The small subunit of exodeoxyribonuclease VII from an unclassified Candidatus Saccharibacteria poses a problem of mixed chemistry. Its helices expose a strip of aliphatic and aromatic side chains, bordered by carboxylates and an acidic loop. A binder has to cover the greasy strip without leaving the nearby polar groups short of partners.

The target sequence is: MAANQPKSKKNYRQLSAELSEVLDWFDSEEVDLDEAIVKYQEAMKLIEQMEIYLKTAENKIHKISASFSK

The starting design, a 79-residue minibinder, is: MSAEAKLVKNILRLLRAMLKAGVPPSAMRDAERRILGGESPEEVVEEVIEEYIDDPEQREELREIAEEIKEALEEIAAQ

Modelled complex:
């Protein structure tokens, strides 16, 4: 008996861990500009995904709160 | 290392320091946008510190990084 598996989506903890890994990449003094730009773009995408995750959760809470204020 | 590489490296350092300090992702993105949009890195960082960060070592780290971002931006502007 298999439970329906939802589409694979990263949760907030997974997104945060990936961001931390990307941001830990540069521990040396010398950084290649092209490589740094790639890491920067990856970091900003992850931050956006984390922001969307939290916004979605906030919207669910606001809908619940609004139903109580009737 | 070029001024552009210094800028990108120090923005990444700032993001890492904010993440470690527990700054929310919306504030991290807002800080990045404001700095790259021309606001003073030091002023932006002081607002983040005031709102989200109590630890003195983390506060000092963010201030040091903001100074390095300002220096990189000044080098770029001088080219």
């Amino acid at each position: 008996m298999a439970a329906n598996q939802p589409k694979s989506k990263k949760n907030y903890r997974q997104l945060s861990a990936e961001l931390s890994e990307v941001l830990d990449w540069f521990d040396s003094e010398e950084v290649d500009l092209d490589e740094a730009i790639v890491k920067y773009q990856e970091a900003m995408k992850l931050i956006e995904q984390m922001e969307i995750y939290l916004k979605t959760a906030e919207n669910k809470i606001h809908k619940i709160s609004a139903s109580f204020s009737k | 290392m070029s001024a552009e590489a210094k800028l990108v490296k120090n923005i990444l350092r700032l993001l890492r320091a904010m993440l470690k300090a527990g700054v929310p992702p919306s504030a991290m993105r807002d800080a990045e946008r404001r700095i790259l949009g021309g606001e003073s890195p030091e002023e932006v960082v002081e607002e983040v510190i005031e709102e989200y960060i109590d630890d003195p070592e983390q506060r000092e780290e963010l201030r040091e990084i903001a100074e390095e971002i300002k220096e990189a931006l000044e080098e770029i502007a001088a080219q």

All structures and binding outcomes here are computed, and none has been tested by experiment.

At the start, the binder's first helix lays V8, L12, L15 and L19 along the strip, while its K9 reaches the loop and its R16 pairs with target D24. The second helix adds P25, S26, M28, R29 and E32. Each round mutates the best design so far. Residues belong to the binder unless marked as the target's.

## Round 1: L15A/P25L

Predicted affinity falls sharply with L15A/P25L. Alanine gives up the packing of L15 against target L23 and I47. P25 rests against target Y12, M50, E51 and L54, whereas leucine reaches only target E48 and E51. The binder shifts, plausibly because both helices lose hydrophobic support.

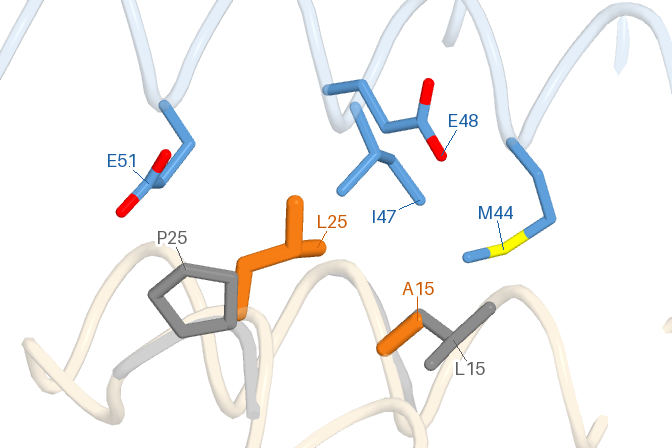
P25L and L15A near target M44, I47, E48 and E51, with the old binder overlaid on the new pose, old side chains gray, new ones orange and target residues blue. Each close-up shows one of several predicted models, with close polar atoms joined by dashes; only those that persist from model to model count as bonds in the text.

## Round 2: L19F/R29F

The L19F/R29F variant is predicted to bind worse. F19 keeps target L19 and S20 and adds target S16 and L23. On the second helix, F29 lies against target M44 and I47 but cannot form arginine's salt bridge to target E51. Added aromatic surface evidently does not guarantee a gain.

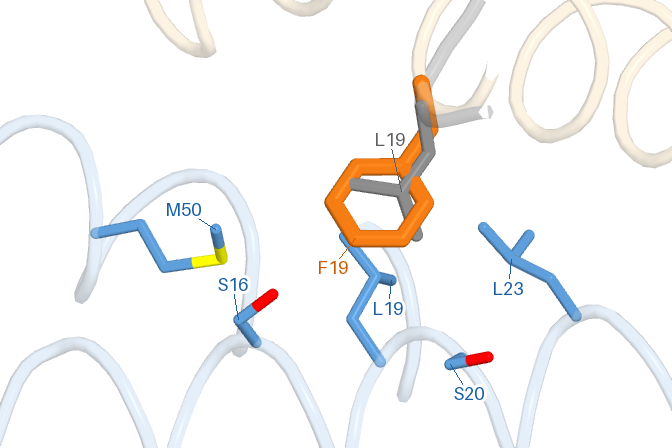
L19F beside target S16, L19, S20, L23 and M50.

## Round 3: L12M/L19F

L12M/L19F comes out ahead in the prediction, and both mutations are carried forward. Flexible M12 retains target L23, F26 and Y40 while releasing target K39, and F19 now spans target S16, L19 and M50. Since L19F also appears in round 2, the difference points to gaining methionine, avoiding R29F, or both.

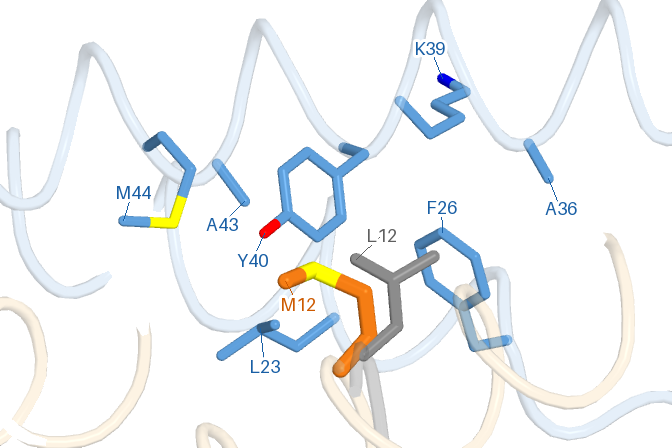
L12M among target L23, F26, K39 and Y40.

## Round 4: A5K/M12G

A5K/M12G leaves predicted affinity about level and is not kept. Position 5 moves from target L33 to target V31, and glycine, lacking a side chain, only grazes target F26. The binder shifts and its E4 gains a hydrogen bond to the backbone of target L33, which may offset some lost packing.

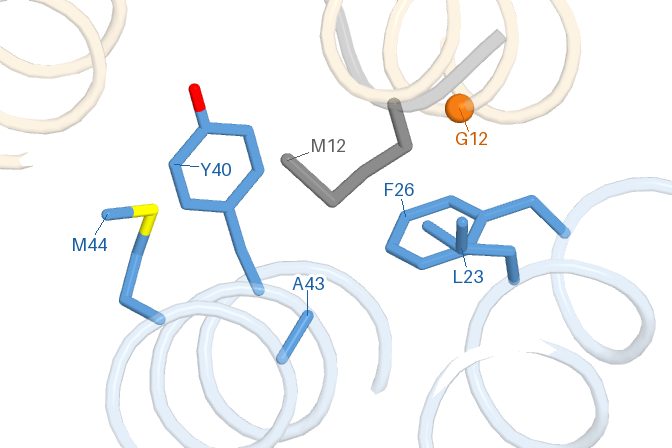
M12G facing target L23, F26 and Y40.

## Round 5: K9L/R16L

K9L/R16L is computed to be strongly unfavorable. The leucines preserve packing against target F26 and L23. They cannot, however, replace the hydrogen bonds from K9 to the backbone of target S28 and E29, or the salt bridges from R16 to target D24 and D27. This acidic edge appears to prefer positively charged donors.

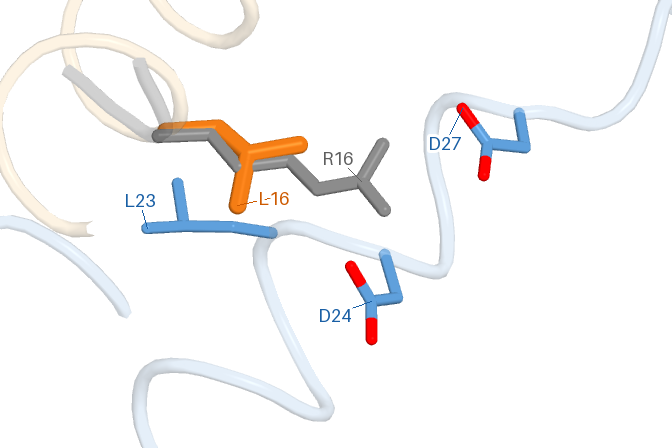
R16L near target L23, D24 and D27.

## Round 6: V8I/R16K

With V8I/R16K, predicted affinity rises, and the pair joins L12M/L19F in the best design so far. Isoleucine, a carbon larger than valine, keeps target F26, A36 and Y40 and also reaches target I37. K16 preserves the salt bridges to target D24 and D27. Fuller packing at position 8 is a plausible cause, though neither mutation is tested alone.

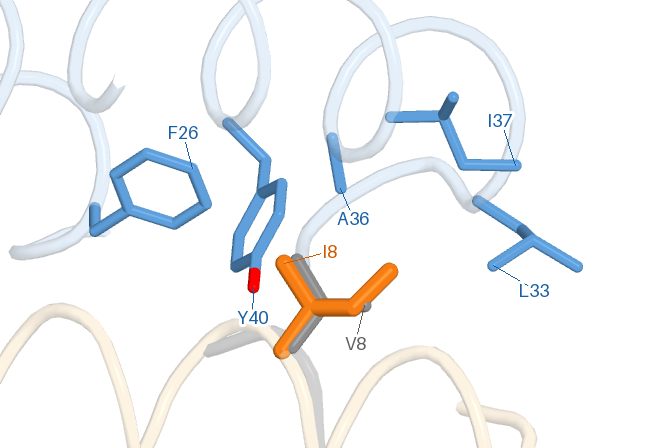
V8I among target F26, L33, A36, I37 and Y40.

## Round 7: K9Y/P25I

K9Y/P25I lands far behind in the prediction. Tyrosine still touches target F26 but loses lysine's hydrogen bonds to the loop. I25 exchanges target L54 for target I47, while the binder's M28 loses its own contact with that isoleucine. Both ends of the interface change, so either could be responsible.

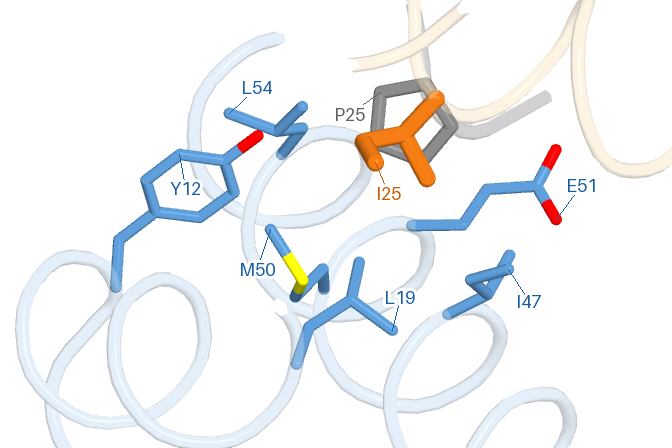
P25I beside target I47, M50, E51 and L54.

## Round 8: M12F/F19M

M12F/F19M is predicted to diminish binding greatly. F12 picks up target V22, K39 and A43 but leaves target F26, and M19 loses target S16 and M50. The binder's I8 also parts from target I37, and its K9 from the backbone of target E29. A rigid ring at position 12 may unseat its neighbors.

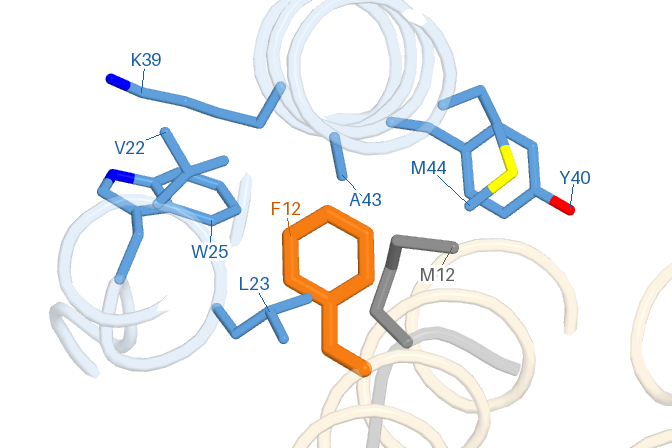
M12F among target V22, L23, K39, Y40 and A43.

## Round 9: A5L/K16H

Predicted affinity falls with A5L/K16H. L5 adds contact with target V31, but the binder's M1 and E4 lose packing nearby. H16 still lies against target L23 and D24, yet histidine is mostly neutral and the salt bridges disappear, again suggesting that charge matters here.

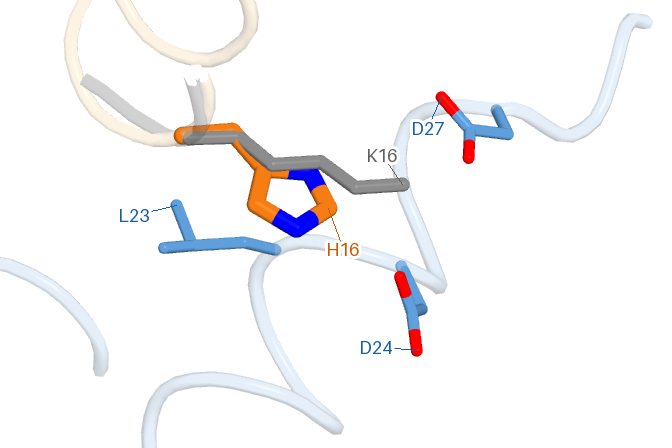
K16H facing target L23, D24 and D27.

## Round 10: M12G/F19D

M12G/F19D is computed to be roughly neutral and is not adopted. Glycine surrenders most of methionine's packing, and D19 touches target L23 in place of target S16, L19 and M50. The binder's I11 and R13 pick up target Y40 and F26, respectively, but the contacts do not really explain why such losses are tolerated.

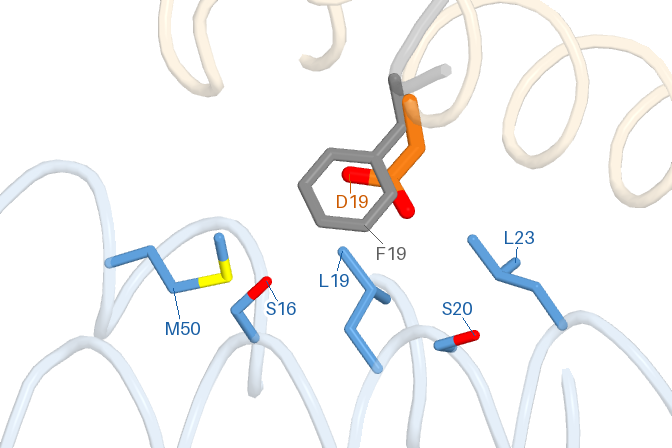
F19D near target S16, L19, L23 and M50.

## Round 11: P25V/R29F

The pair P25V/R29F is predicted to bind worse. Valine misses target L54, and F29 trades the salt bridge with target E51 for packing against target M44 and I47. With M28 losing target I47 and E32 no longer packed against target Y40, the second helix seems less well seated.

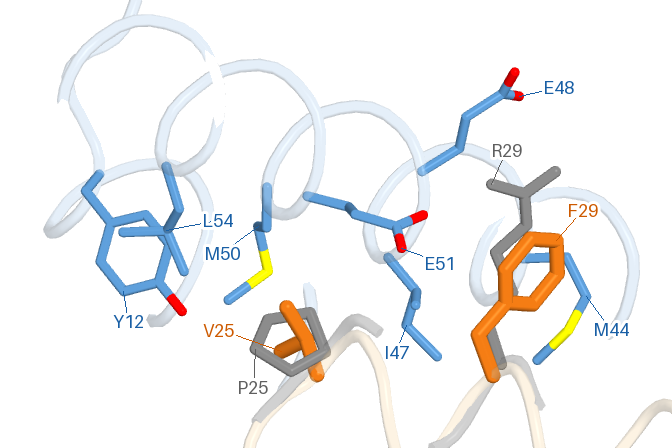
P25V and R29F beside target M44, I47, M50, E51 and L54.

## Round 12: M1V/M12W

M1V/M12W brings a steep fall in predicted affinity. V1 loses the N-terminal hold on target E30 and V31. Tryptophan spreads onto target V22, W25 and K39, but I8 leaves target F26 and K9 loses its bond to target S28. As with phenylalanine, bulk at position 12 may gain contacts at its neighbors' expense.

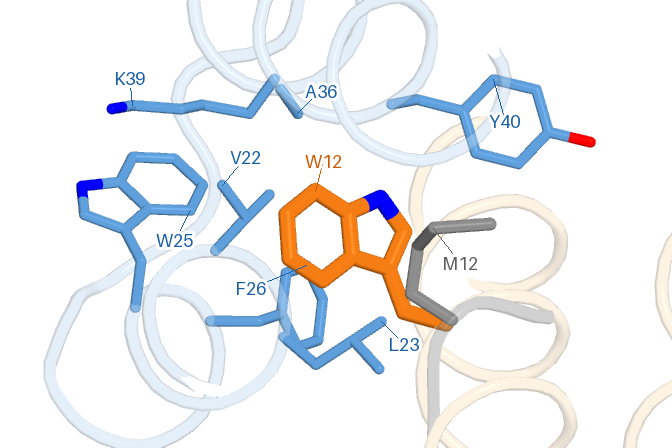
M12W among target V22, L23, W25, F26, K39 and Y40.

## Round 13: K9G/E32Q

K9G/E32Q is computed to be unfavorable. Glutamine reproduces glutamate's hydrogen bond to target Y40 and its packing against target Y40 and M44. Glycine loses lysine's bonds to the loop and scarcely reaches target F26, making position 9 the likelier cause.

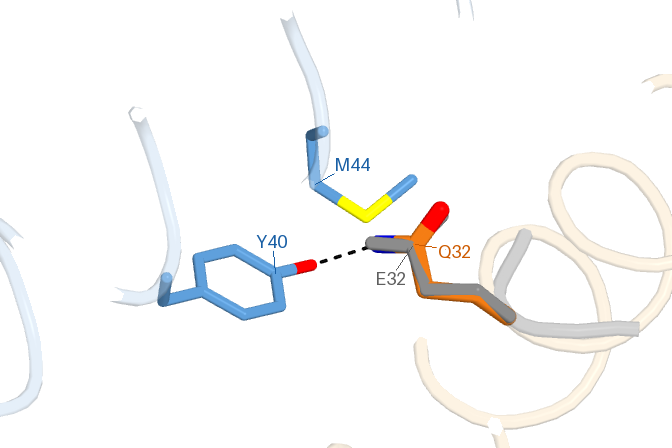
E32Q beside target Y40 and M44.

## Round 14: E4Y/R29H

Predicted binding hardly moves with E4Y/R29H, so the best design so far stands. Y4 rests against target L33 just as glutamate does. H29 replaces the salt bridge to target E51 with a hydrogen bond and adds packing against target M44 and I47, apparently an even exchange.

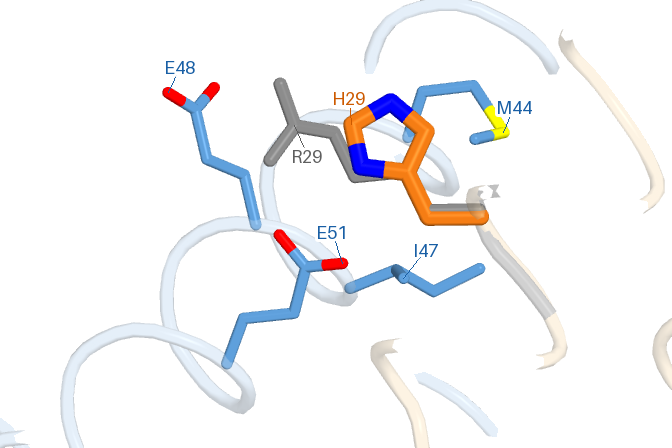
R29H near target M44, I47, E48 and E51.

## Round 15: K9Y/P25V

K9Y/P25V is predicted to bind far worse. Y9 fails to hydrogen bond to the loop, V25 loses target L54, and M28 again leaves target I47. New packing in the middle of the first helix, including M12 against target A43, does not appear to compensate.

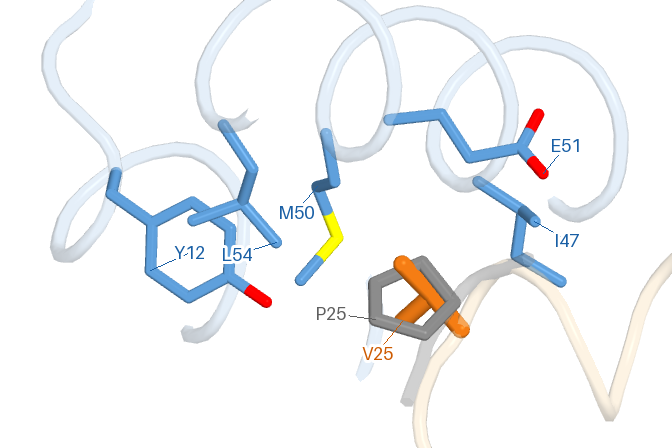
P25V facing target Y12, I47, M50, E51 and L54.

## Round 16: K9R/L15M

K9R/L15M comes out about even in the prediction and is not retained. Arginine donates hydrogen bonds to the backbone of target F26, D27 and S28, so it seems able to do lysine's job through a different set of carbonyls. M15 gains packing against target M44 and I47, without a clear benefit for the pair.

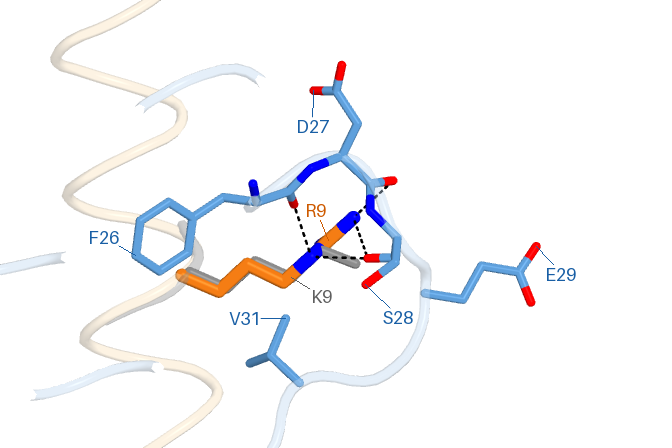
K9R beside target F26, D27, S28, E29 and V31.

## Round 17: F19H/E32I

F19H/E32I is predicted to diminish binding. Histidine forms hydrogen bonds with target S16 and S20 but leaves target M50. I32 loses target M44 and cannot bond to the hydroxyl of target Y40. The new bonds may be worth little because water can already satisfy those serines.

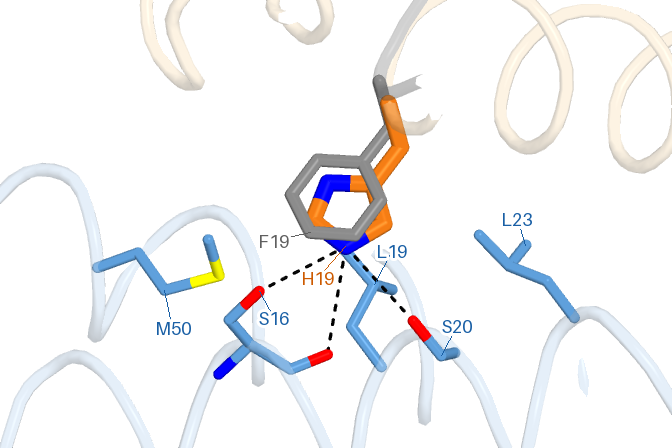
F19H near target S16, L19, S20, L23 and M50.

## Round 18: I11T/R29L

Predicted affinity is essentially unchanged by I11T/R29L, which is set aside. I11 only brushes target Y40, so threonine has little to lose. L29 lies against target I47, E48 and E51, suggesting that packing can stand in for the salt bridge. Losing that bridge is therefore unlikely to explain the R29F rounds by itself.

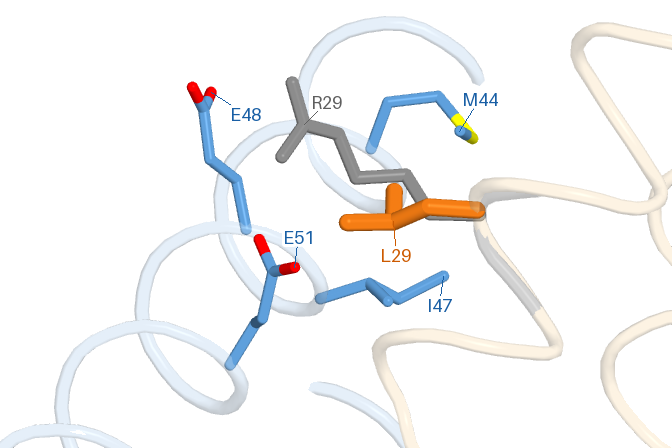
R29L beside target M44, I47, E48 and E51.

## Round 19: K9N/E32I

K9N/E32I comes out behind in the prediction. Asparagine is polar but makes none of lysine's bonds to the loop, perhaps because it is too short. I32 keeps packing against target Y40 and M44 but lacks the hydrogen bond. Either polar loss could contribute.

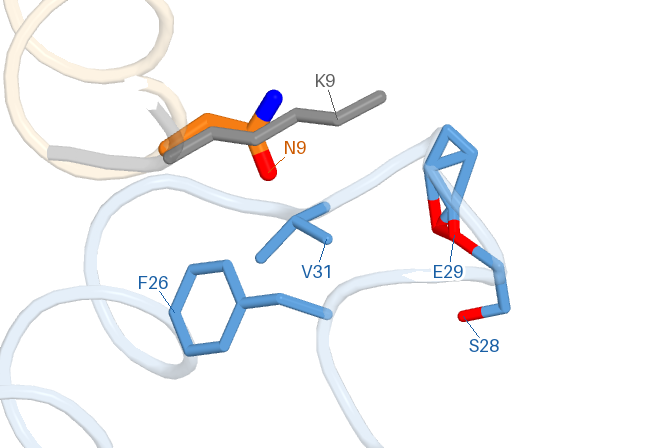
K9N facing target F26, S28, E29 and V31.

## What the target wants

The best design overall is the one from round 6, which carries V8I/L12M/R16K/L19F. Its interface is modelled with confidence, and it is predicted to bind far better than the start.

Its sequence is: MSAEAKLIKNIMRLLKAMFKAGVPPSAMRDAERRILGGESPEEVVEEVIEEYIDDPEQREELREIAEEIKEALEEIAAQ

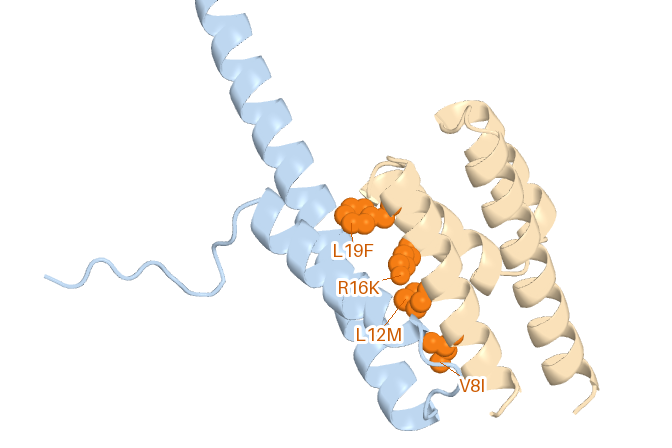
The final complex, with the target pale blue, the binder pale orange and side chains that differ from the start as orange spheres.

The predictions favor long, positively charged side chains along the target's acidic edge. Lysine or arginine at binder position 9 bonds to the backbone around the loop, and either residue at 16 pairs with target D24 and D27. Every variant with another residue at these positions falls behind, although each carries a second mutation.

On the hydrophobic strip, the favored combination is I8 against target F26, A36, I37 and Y40, M12 against target L23, F26 and Y40, and F19 against target S16, L19 and M50. Positions 12 and 19 are not strict anchors, since M12G/F19D is tolerated. Large aromatic rings at 12 look more harmful than an empty space.

On the second helix, the predictions favor proline at 25 against target M50, E51 and L54, with M28 covering target I47. More tentatively, they favor glutamate at 32 as a partner for target Y40. Position 29 accepts arginine, histidine or leucine, while both phenylalanine variants fare worse. Above all, the predictions argue against replacing that proline, crowding position 12, or giving up the charged contacts at 9 and 16.